Engineer: The target is a DUF4326 domain-containing protein from a marine sediment metagenome, possibly just one domain of it.

Target sequence: MIVVVNKKDYKGHLVGLGIDPVDIAFSKGHYYAEYIGRSNGGSLLQNNFIIGRDGTREVVIEKAGIFIEWRMESDPRFYNYMEALAAIHKHGAILLLICHCKPLACHGDKAKEILEAM

Starting minibinder: QNFNLKKLSKKSGSKSKSKSKKPSKRHKRLVKIGKKLLKLLKQSPSPTSDTEFIKYLIKTLEEYNKNYPSKEIDKILKELKKLYKILIKEIKKQ

This is the structural model for those sequences.
Amino acid sequence: MIVVVNKKDYKGHLVGLGIDPVDIAFSKGHYYAEYIGRSNGGSLLQNNFIIGRDGTREVVIEKAGIFIEWRMESDPRFYNYMEALAAIHKHGAILLLICHCKPLACHGDKAKEILEAM
Amino acid sequence: QNFNLKKLSKKSGSKSKSKSKKPSKRHKRLVKIGKKLLKLLKQSPSPTSDTEFIKYLIKTLEEYNKNYPSKEIDKILKELKKLYKILIKEIKKQ
């Protein structure tokens, strides 16, 4: 299962999905958390586009989605990274993509679509 | 977690035997994605962030083109380089 969650309230969102927050805290549910927000030392899935500065939310999400697709084809390091994340999901673990945007749409939705299709 | 960092580090293949993928399908996807990206960046330019991504894309496409020469990829590279120059000029005006 791949879930895009907001860092601020992801525990409540997980309870709504029937995922016990205690299982996440102790890794008993086979969960892996990947931060996809902007930060120093952020993951390869961080969004480098800013809503407002770089366009509307829709444009920013489209830019980010196309860059993910492009990197999947042009960058073996990024492809291997995405393949490792997809393997977590394929082996029955829960992959959390942690953002700051939900419940609003974000680039994590595009990443989830690509990972699920792999 | 049984995640092994060695699975993330593949040795880069320098020999032709490591190129077993069919270039025509991947090539077509790269061309389609490149055209879609160029259209979007021309319509909604963002000089600060787009220049960094364009610079990265140019580098990766030049490396791809060395191994799999293509007139279609060359055309995309020329358009990306042209757009890069335009965006750099816009940054200098600010």

Analyst: Every structure here, and every gain, loss or unchanged result, is a computational estimate rather than a measurement.

Engineer: With the starting design as the reference, what happens with L8F and L40R?

Analyst: The pair is computed to be strongly unfavorable. The binder's Leu8 is in a loop with no lasting target contact, while Leu40, in its first helix, rests against the target's Glu62 and Lys63. Arginine puts a charge where leucine presumably meets the carbon stems of those side chains. That may be the trouble, but the mutant has no reliable placement to inspect.

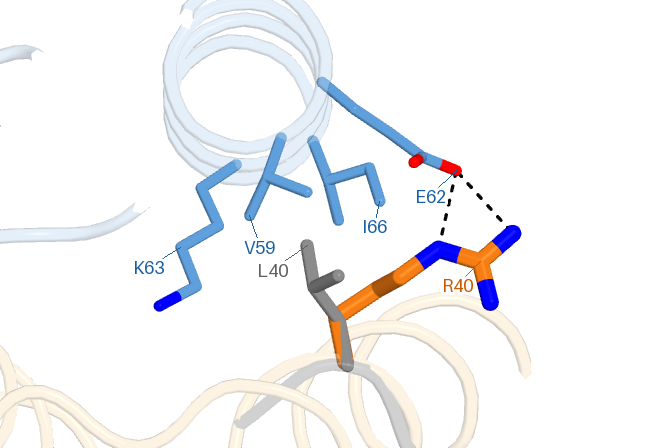
L40R near target Val59, Glu62, Lys63 and Ile66, with the old side chain gray, the new one orange and target residues blue. These views use one predicted model apiece and draw its polar contacts as dashes; some don't hold up in repeat predictions, and the text doesn't count them.

Engineer: And I33Y with L40Y?

Analyst: This mutant is far less likely to bind, by the model. In the reference, the binder's Ile33 lies against the target's Glu69 and Trp70, along the same helical face as Leu40. Two bulky rings could crowd that face, though no trustworthy complex emerges to confirm it.

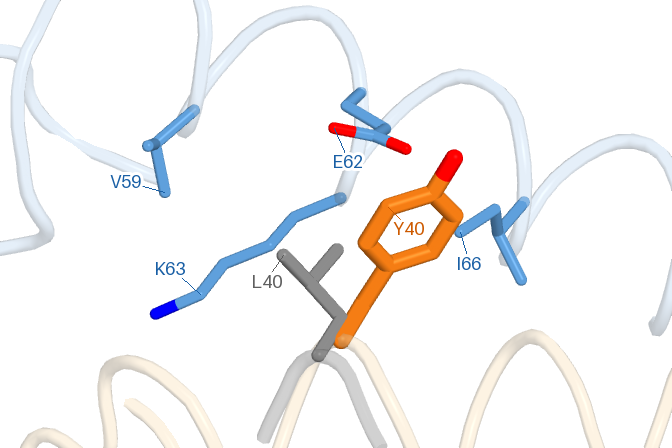
L40Y laid onto the reference pose, near target Val59, Glu62, Lys63 and Ile66.

Engineer: What about R29M and L40W?

Analyst: They are computed to be very unfavorable, and the binder's position is again uncertain. Methionine cannot keep the salt bridge from the binder's Arg29 to the target's Glu73, and tryptophan is much larger than leucine. Replacing Leu40 is the common thread so far, although it never changes alone.

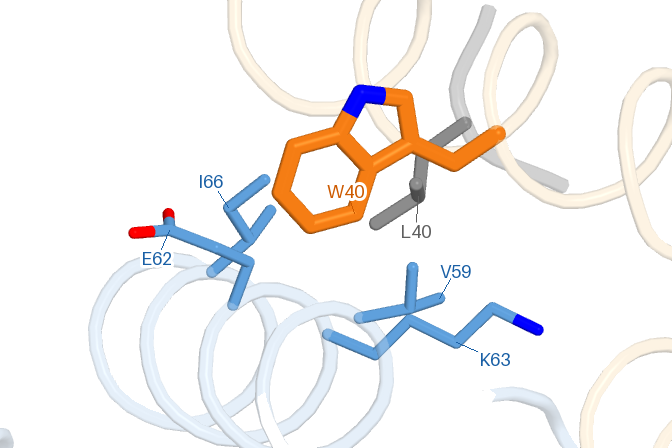
L40W near target Val59, Glu62, Lys63 and Ile66.

Engineer: How do S44H and S49T fare?

Analyst: The model makes this mutant more likely to bind, and it becomes the reference. In the binder's connecting loop, His44 keeps serine's contact with target Val59 and its backbone hydrogen bond to Lys63. In the second helix, Thr49 retains the hydrogen bond to target Asp54, adds one to Arg53, and nestles against Phe49 and Asp54. The binder's Tyr56 also gains contact with target Phe67. Threonine offers a methyl group as well as a hydroxyl, plausibly suiting this partly polar, partly aromatic spot, but His44 may share the credit.

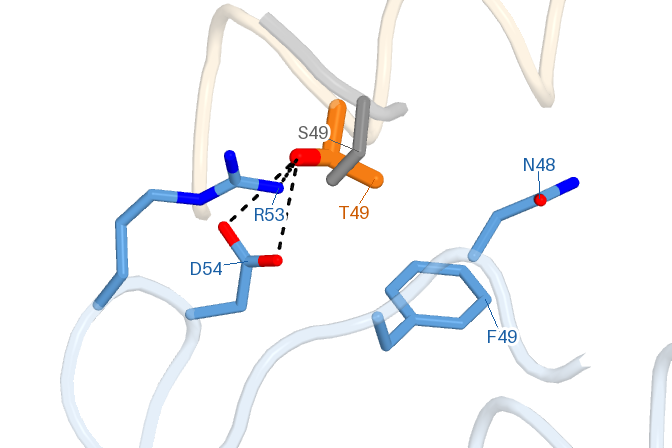
S49T near target Asn48, Phe49, Arg53 and Asp54.

Engineer: What do L37N and Y56F do?

Analyst: Together they are computed to be unfavorable. The binder's Tyr56, in the second helix, lies against target Phe67, Trp70 and Arg71 and hydrogen-bonds to Asp75. Phenylalanine keeps the ring contacts and reaches Ser74, but lacks the hydroxyl for that bond. Asn37 still meets target Ile66, setting a polar amide against a greasy side chain that probably prefers leucine. The binder also moves, and its Thr60 loses a hydrogen bond to target Trp70.

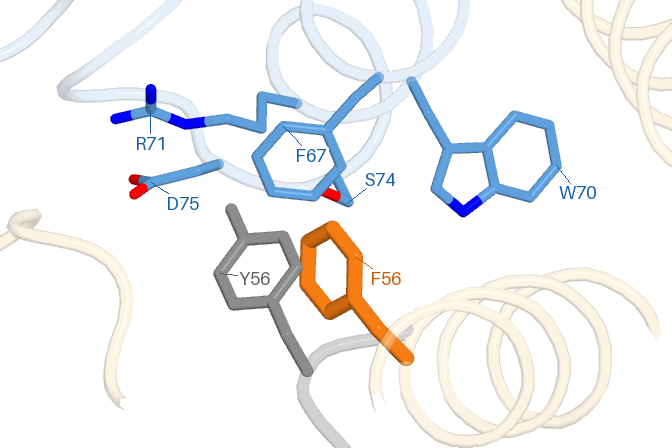
Y56F near target Phe67, Trp70, Arg71, Ser74 and Asp75.

Engineer: Suppose the edits are R26I and Y56D.

Analyst: The computed effect is about neutral, so the reference stays. In the binder's first helix, Ile26 gives up arginine's hydrogen bond to the backbone of target Glu73 and only grazes that residue. Asp56 sheds tyrosine's contacts and just brushes target Trp70. As the binder resettles, its Phe53 gains contact with target Ile66 and Trp70, which may offset the losses. The ring at position 56 appears dispensable.

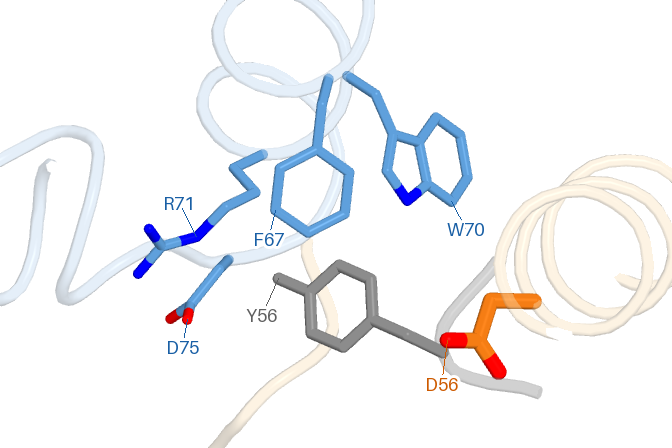
Y56D near target Phe67, Trp70, Arg71 and Asp75.

Engineer: What comes of I33V with S46K?

Analyst: Binding becomes much less likely, by the model. The binder's Val33 still meets target Glu69 and Trp70. In the loop, Lys46 lies against target Arg53 and Asp54 but lacks serine's hydrogen bond to Asp54. The binder moves, and its Thr49 loses contact with target Phe49. A long, positive side chain beside an arginine may fit poorly where a small hydroxyl sits well.

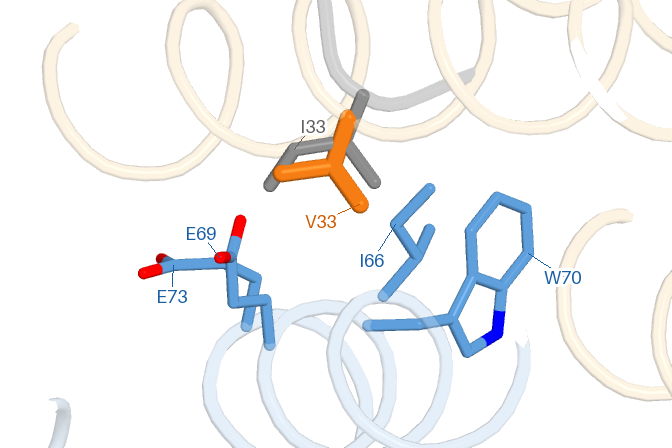
I33V near target Ile66, Glu69, Trp70 and Glu73.

Engineer: And R26L together with T49S?

Analyst: That combination is computed to be highly unfavorable, with no dependable binding arrangement. Leucine cannot make the binder's Arg26 hydrogen bond to target Glu73, and serine lacks the methyl that presumably helps Thr49 meet target Phe49. The starting design has serine there and another mutant tolerates losing Arg26, so neither loss obviously explains so large a drop.

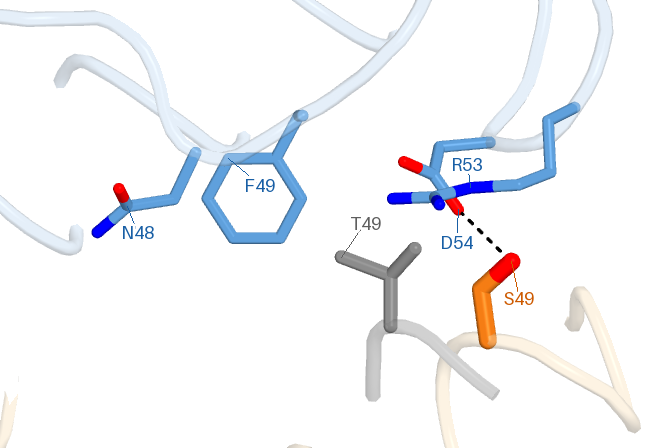
T49S near target Asn48, Phe49, Arg53 and Asp54.

Engineer: What is the outcome for Y56G and L57V?

Analyst: This mutant is far more likely to bind, by the model, and is the new reference. Both edits shrink side chains on the binder's second helix. Tyrosine's contacts disappear, but the Gly56 backbone hydrogen-bonds to target Trp70, and Val57 keeps leucine's contact with that ring. Elsewhere, binder Phe53 reaches target Ile66, Arg26 forms a salt bridge with Glu73, and Ser46 bonds to the backbone of Arg53, while binder Leu30 and Leu61 leave Trp70. Glycine usually weakens a helix, yet here less bulk may let it sit closer. The gain belongs to the pair.

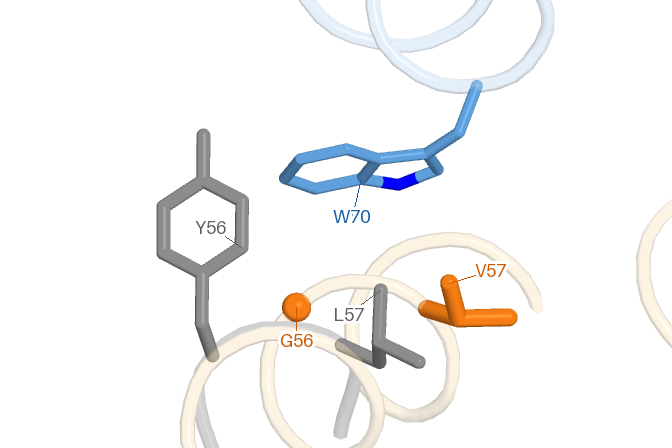
Y56G and L57V near target Trp70, with the old binder laid onto the new pose.

Engineer: How about F3N and S14R?

Analyst: The model finds binding about equally likely. Both positions lie in the loop at the binder's beginning, and neither holds a consistent target contact before or after. That probably explains why swapping a ring for an amide and adding a charge matter so little.

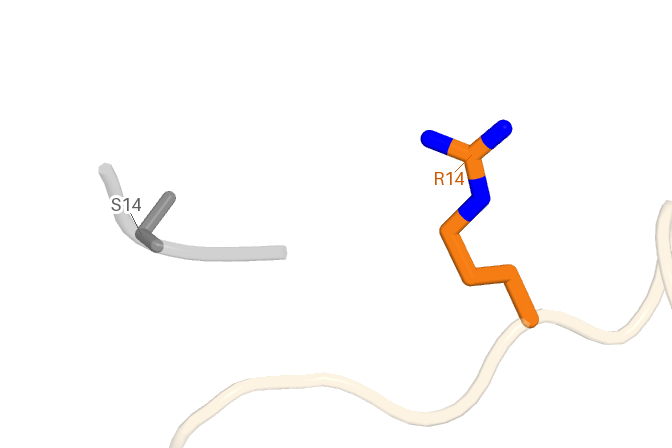
S14R, with the old binder laid onto the new pose and no target residue close enough to draw.

Engineer: And if S14R comes with K7I?

Analyst: This too is computed to be roughly neutral. The binder's placement changes, but neither loop position engages the target consistently in either design, so moving a positive charge between them seems to have little to act on.

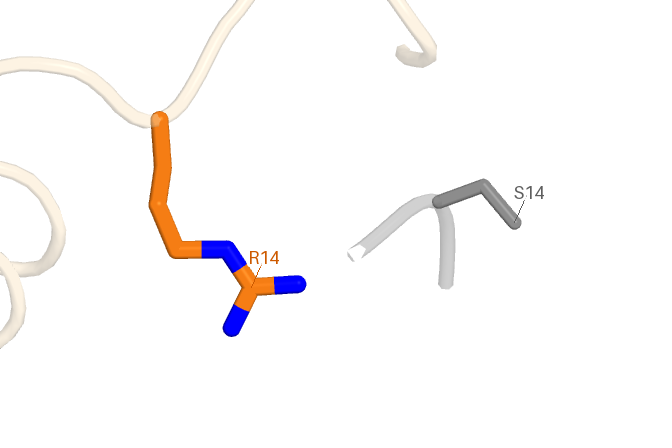
S14R in this mutant, with the old binder laid onto the new pose and no target residue within drawing range.

Engineer: What happens with F53D and T60S?

Analyst: The model computes them to be strongly unfavorable. The binder's Phe53, in the second helix, sits among target Phe49, Ile66, Phe67 and Trp70. Aspartate reaches only Phe67, and a charge is probably costly in such a hydrophobic patch. Ser60 still touches target Trp70 but loses threonine's hydrogen bond, and the Gly56 bond to that ring goes too.

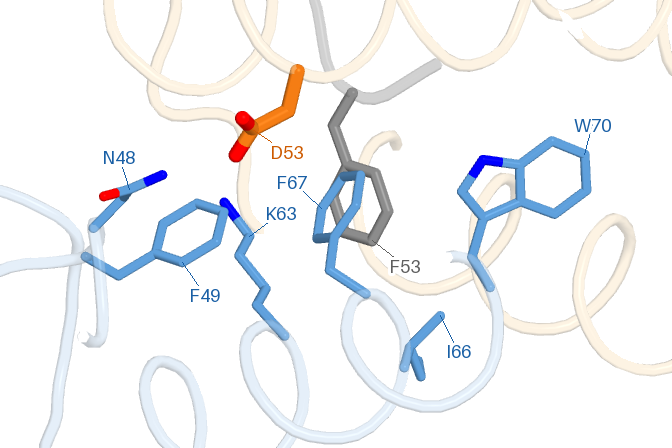
F53D near target Phe49, Ile66, Phe67 and Trp70.

Engineer: What about K7I with K10L?

Analyst: The computed result is essentially unchanged. Both binder lysines become hydrophobic and the binder repositions, yet Ile7 only skims target Tyr32 and Leu10 finds no regular partner. The reference stands.

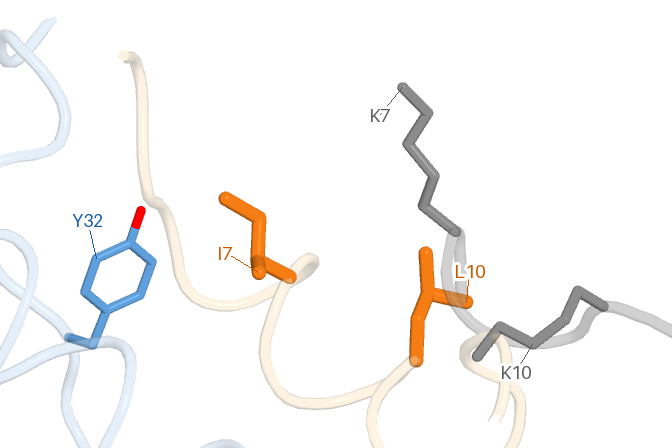
K7I and K10L with target Tyr32, the old binder laid onto the new pose.

Engineer: How does the binder take D50S and F53Y?

Analyst: It is less likely to bind, by the model. In its second helix, Ser50 replaces aspartate's salt bridge to target Lys63 with a hydrogen bond. Tyr53 keeps target Phe49, Ile66 and Phe67 and bonds to the Phe67 backbone, but loses Trp70. The binder moves, drawing its Leu37 off Ile66 and Leu41 off Lys63. Either the lost charge pairing or the added hydroxyl could be responsible.

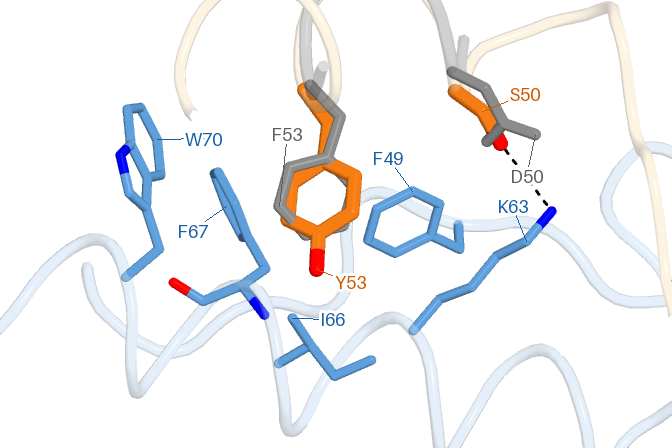
F53Y and D50S near target Phe49, Lys63, Ile66, Phe67 and Trp70.

Engineer: And I33Y with F53L?

Analyst: These edits are computed to be very unfavorable. The binder's Leu53 retains target Phe49 and Phe67 but misses Ile66 and Trp70, suggesting that hydrophobicity alone cannot replace the ring. Tyr33 keeps isoleucine's partners and adds a hydrogen bond to target Glu69. However, binder Lys36 loses its salt bridge to Glu69 and Arg26 its bond to the Glu73 backbone, so tyrosine may disturb its neighbors.

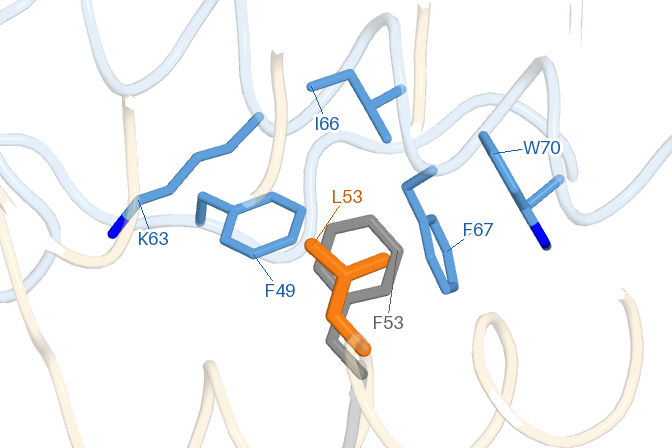
F53L near target Phe49, Ile66, Phe67 and Trp70.

Engineer: What do L30V and V57A give?

Analyst: A mutant much less likely to bind, by the model. Val30, in the binder's first helix, still touches target Glu73, and Ala57 still touches Trp70. But binder Gly56 and Thr60 both lose their hydrogen bonds to Trp70. Valine may supply support around that ring which alanine cannot, though L30V could also contribute.

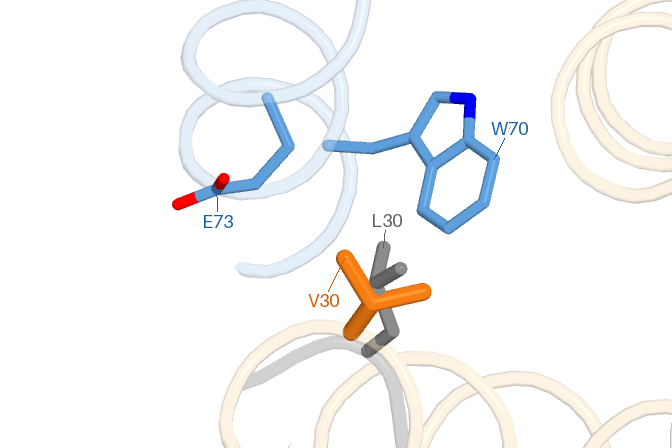
L30V near target Trp70 and Glu73.

Engineer: How do R26K and I33V compare with the reference?

Analyst: They are computed to be about neutral and are not carried forward. The binder's Lys26, still long and positive, preserves both the salt bridge and the hydrogen bond to target Glu73. Val33 keeps Glu69 and Trp70. The Gly56 bond to Trp70 disappears without evident cost, so it is apparently not essential. Tolerance of valine here also points toward S46K as the earlier problem, although the reference has changed since.

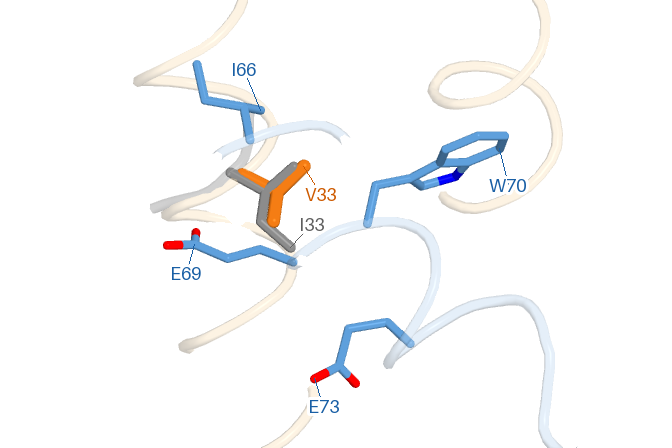
I33V near target Ile66, Glu69, Trp70 and Glu73.

Engineer: And R26N with L40K?

Analyst: The pair is computed to be unfavorable. The binder's shorter, uncharged Asn26 no longer holds target Glu73. Leu40 in this reference meets target Glu62, Lys63 and Ile66, whereas lysine keeps only Ile66. The binder changes position, and its Leu41 leaves Lys63. A positive charge near that target lysine may be unwelcome, as the L40R mutant also suggests.

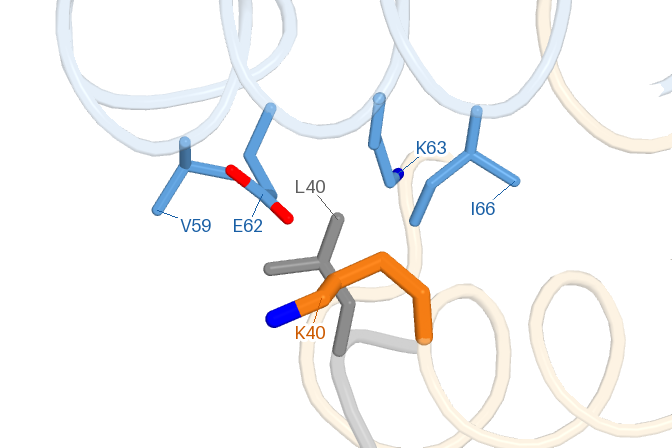
L40K near target Val59, Glu62, Lys63 and Ile66.

Engineer: Which design comes out best overall?

Analyst: The one carrying S44H, S49T, Y56G and L57V. It is far more likely to bind than the starting design, by the model, and its predicted interface is confident.

Final sequence: QNFNLKKLSKKSGSKSKSKSKKPSKRHKRLVKIGKKLLKLLKQHPSPTTDTEFIKGVIKTLEEYNKNYPSKEIDKILKELKKLYKILIKEIKKQ

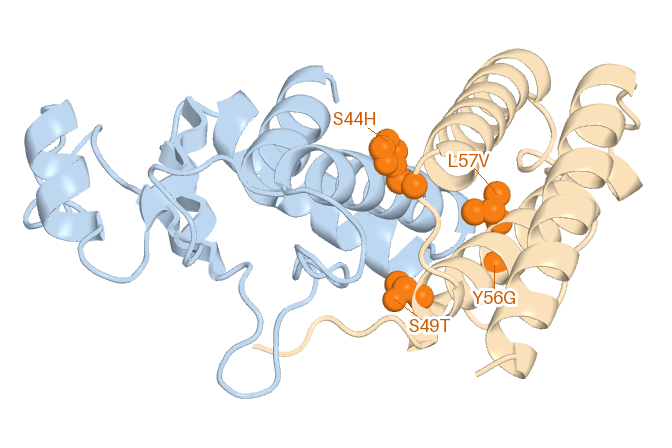
The whole final complex, with the target pale blue, the binder pale orange and side chains that differ from the start as orange spheres.

Engineer: What does this target want from a binder?

Analyst: Edits come in pairs, so single preferences are inferences. The predictions favor two helices covering the target's hydrophobic Phe49, Ile66, Phe67 and Trp70. The binder's Phe53 sits at the center, with little bulk nearby at Gly56 and Val57, and Thr60 hydrogen-bonding to Trp70. On the first helix, they favor leucine at 30, 37 and 40, and isoleucine or valine at 33.

Around that core, the favored design pairs positive binder residues at 26, 29 and 36 with target Glu73 and Glu69, and binder Asp50 with target Lys63. Its His44 rests by target Val59, while the small hydroxyl side chains of Ser46 and Thr49 engage target Arg53 and Asp54.

The predictions argue against charged or aromatic residues at binder position 40, tyrosine at 33, lysine at 46, replacing Phe53, and trimming 57 to alanine. Edits in the binder's opening loop offer little.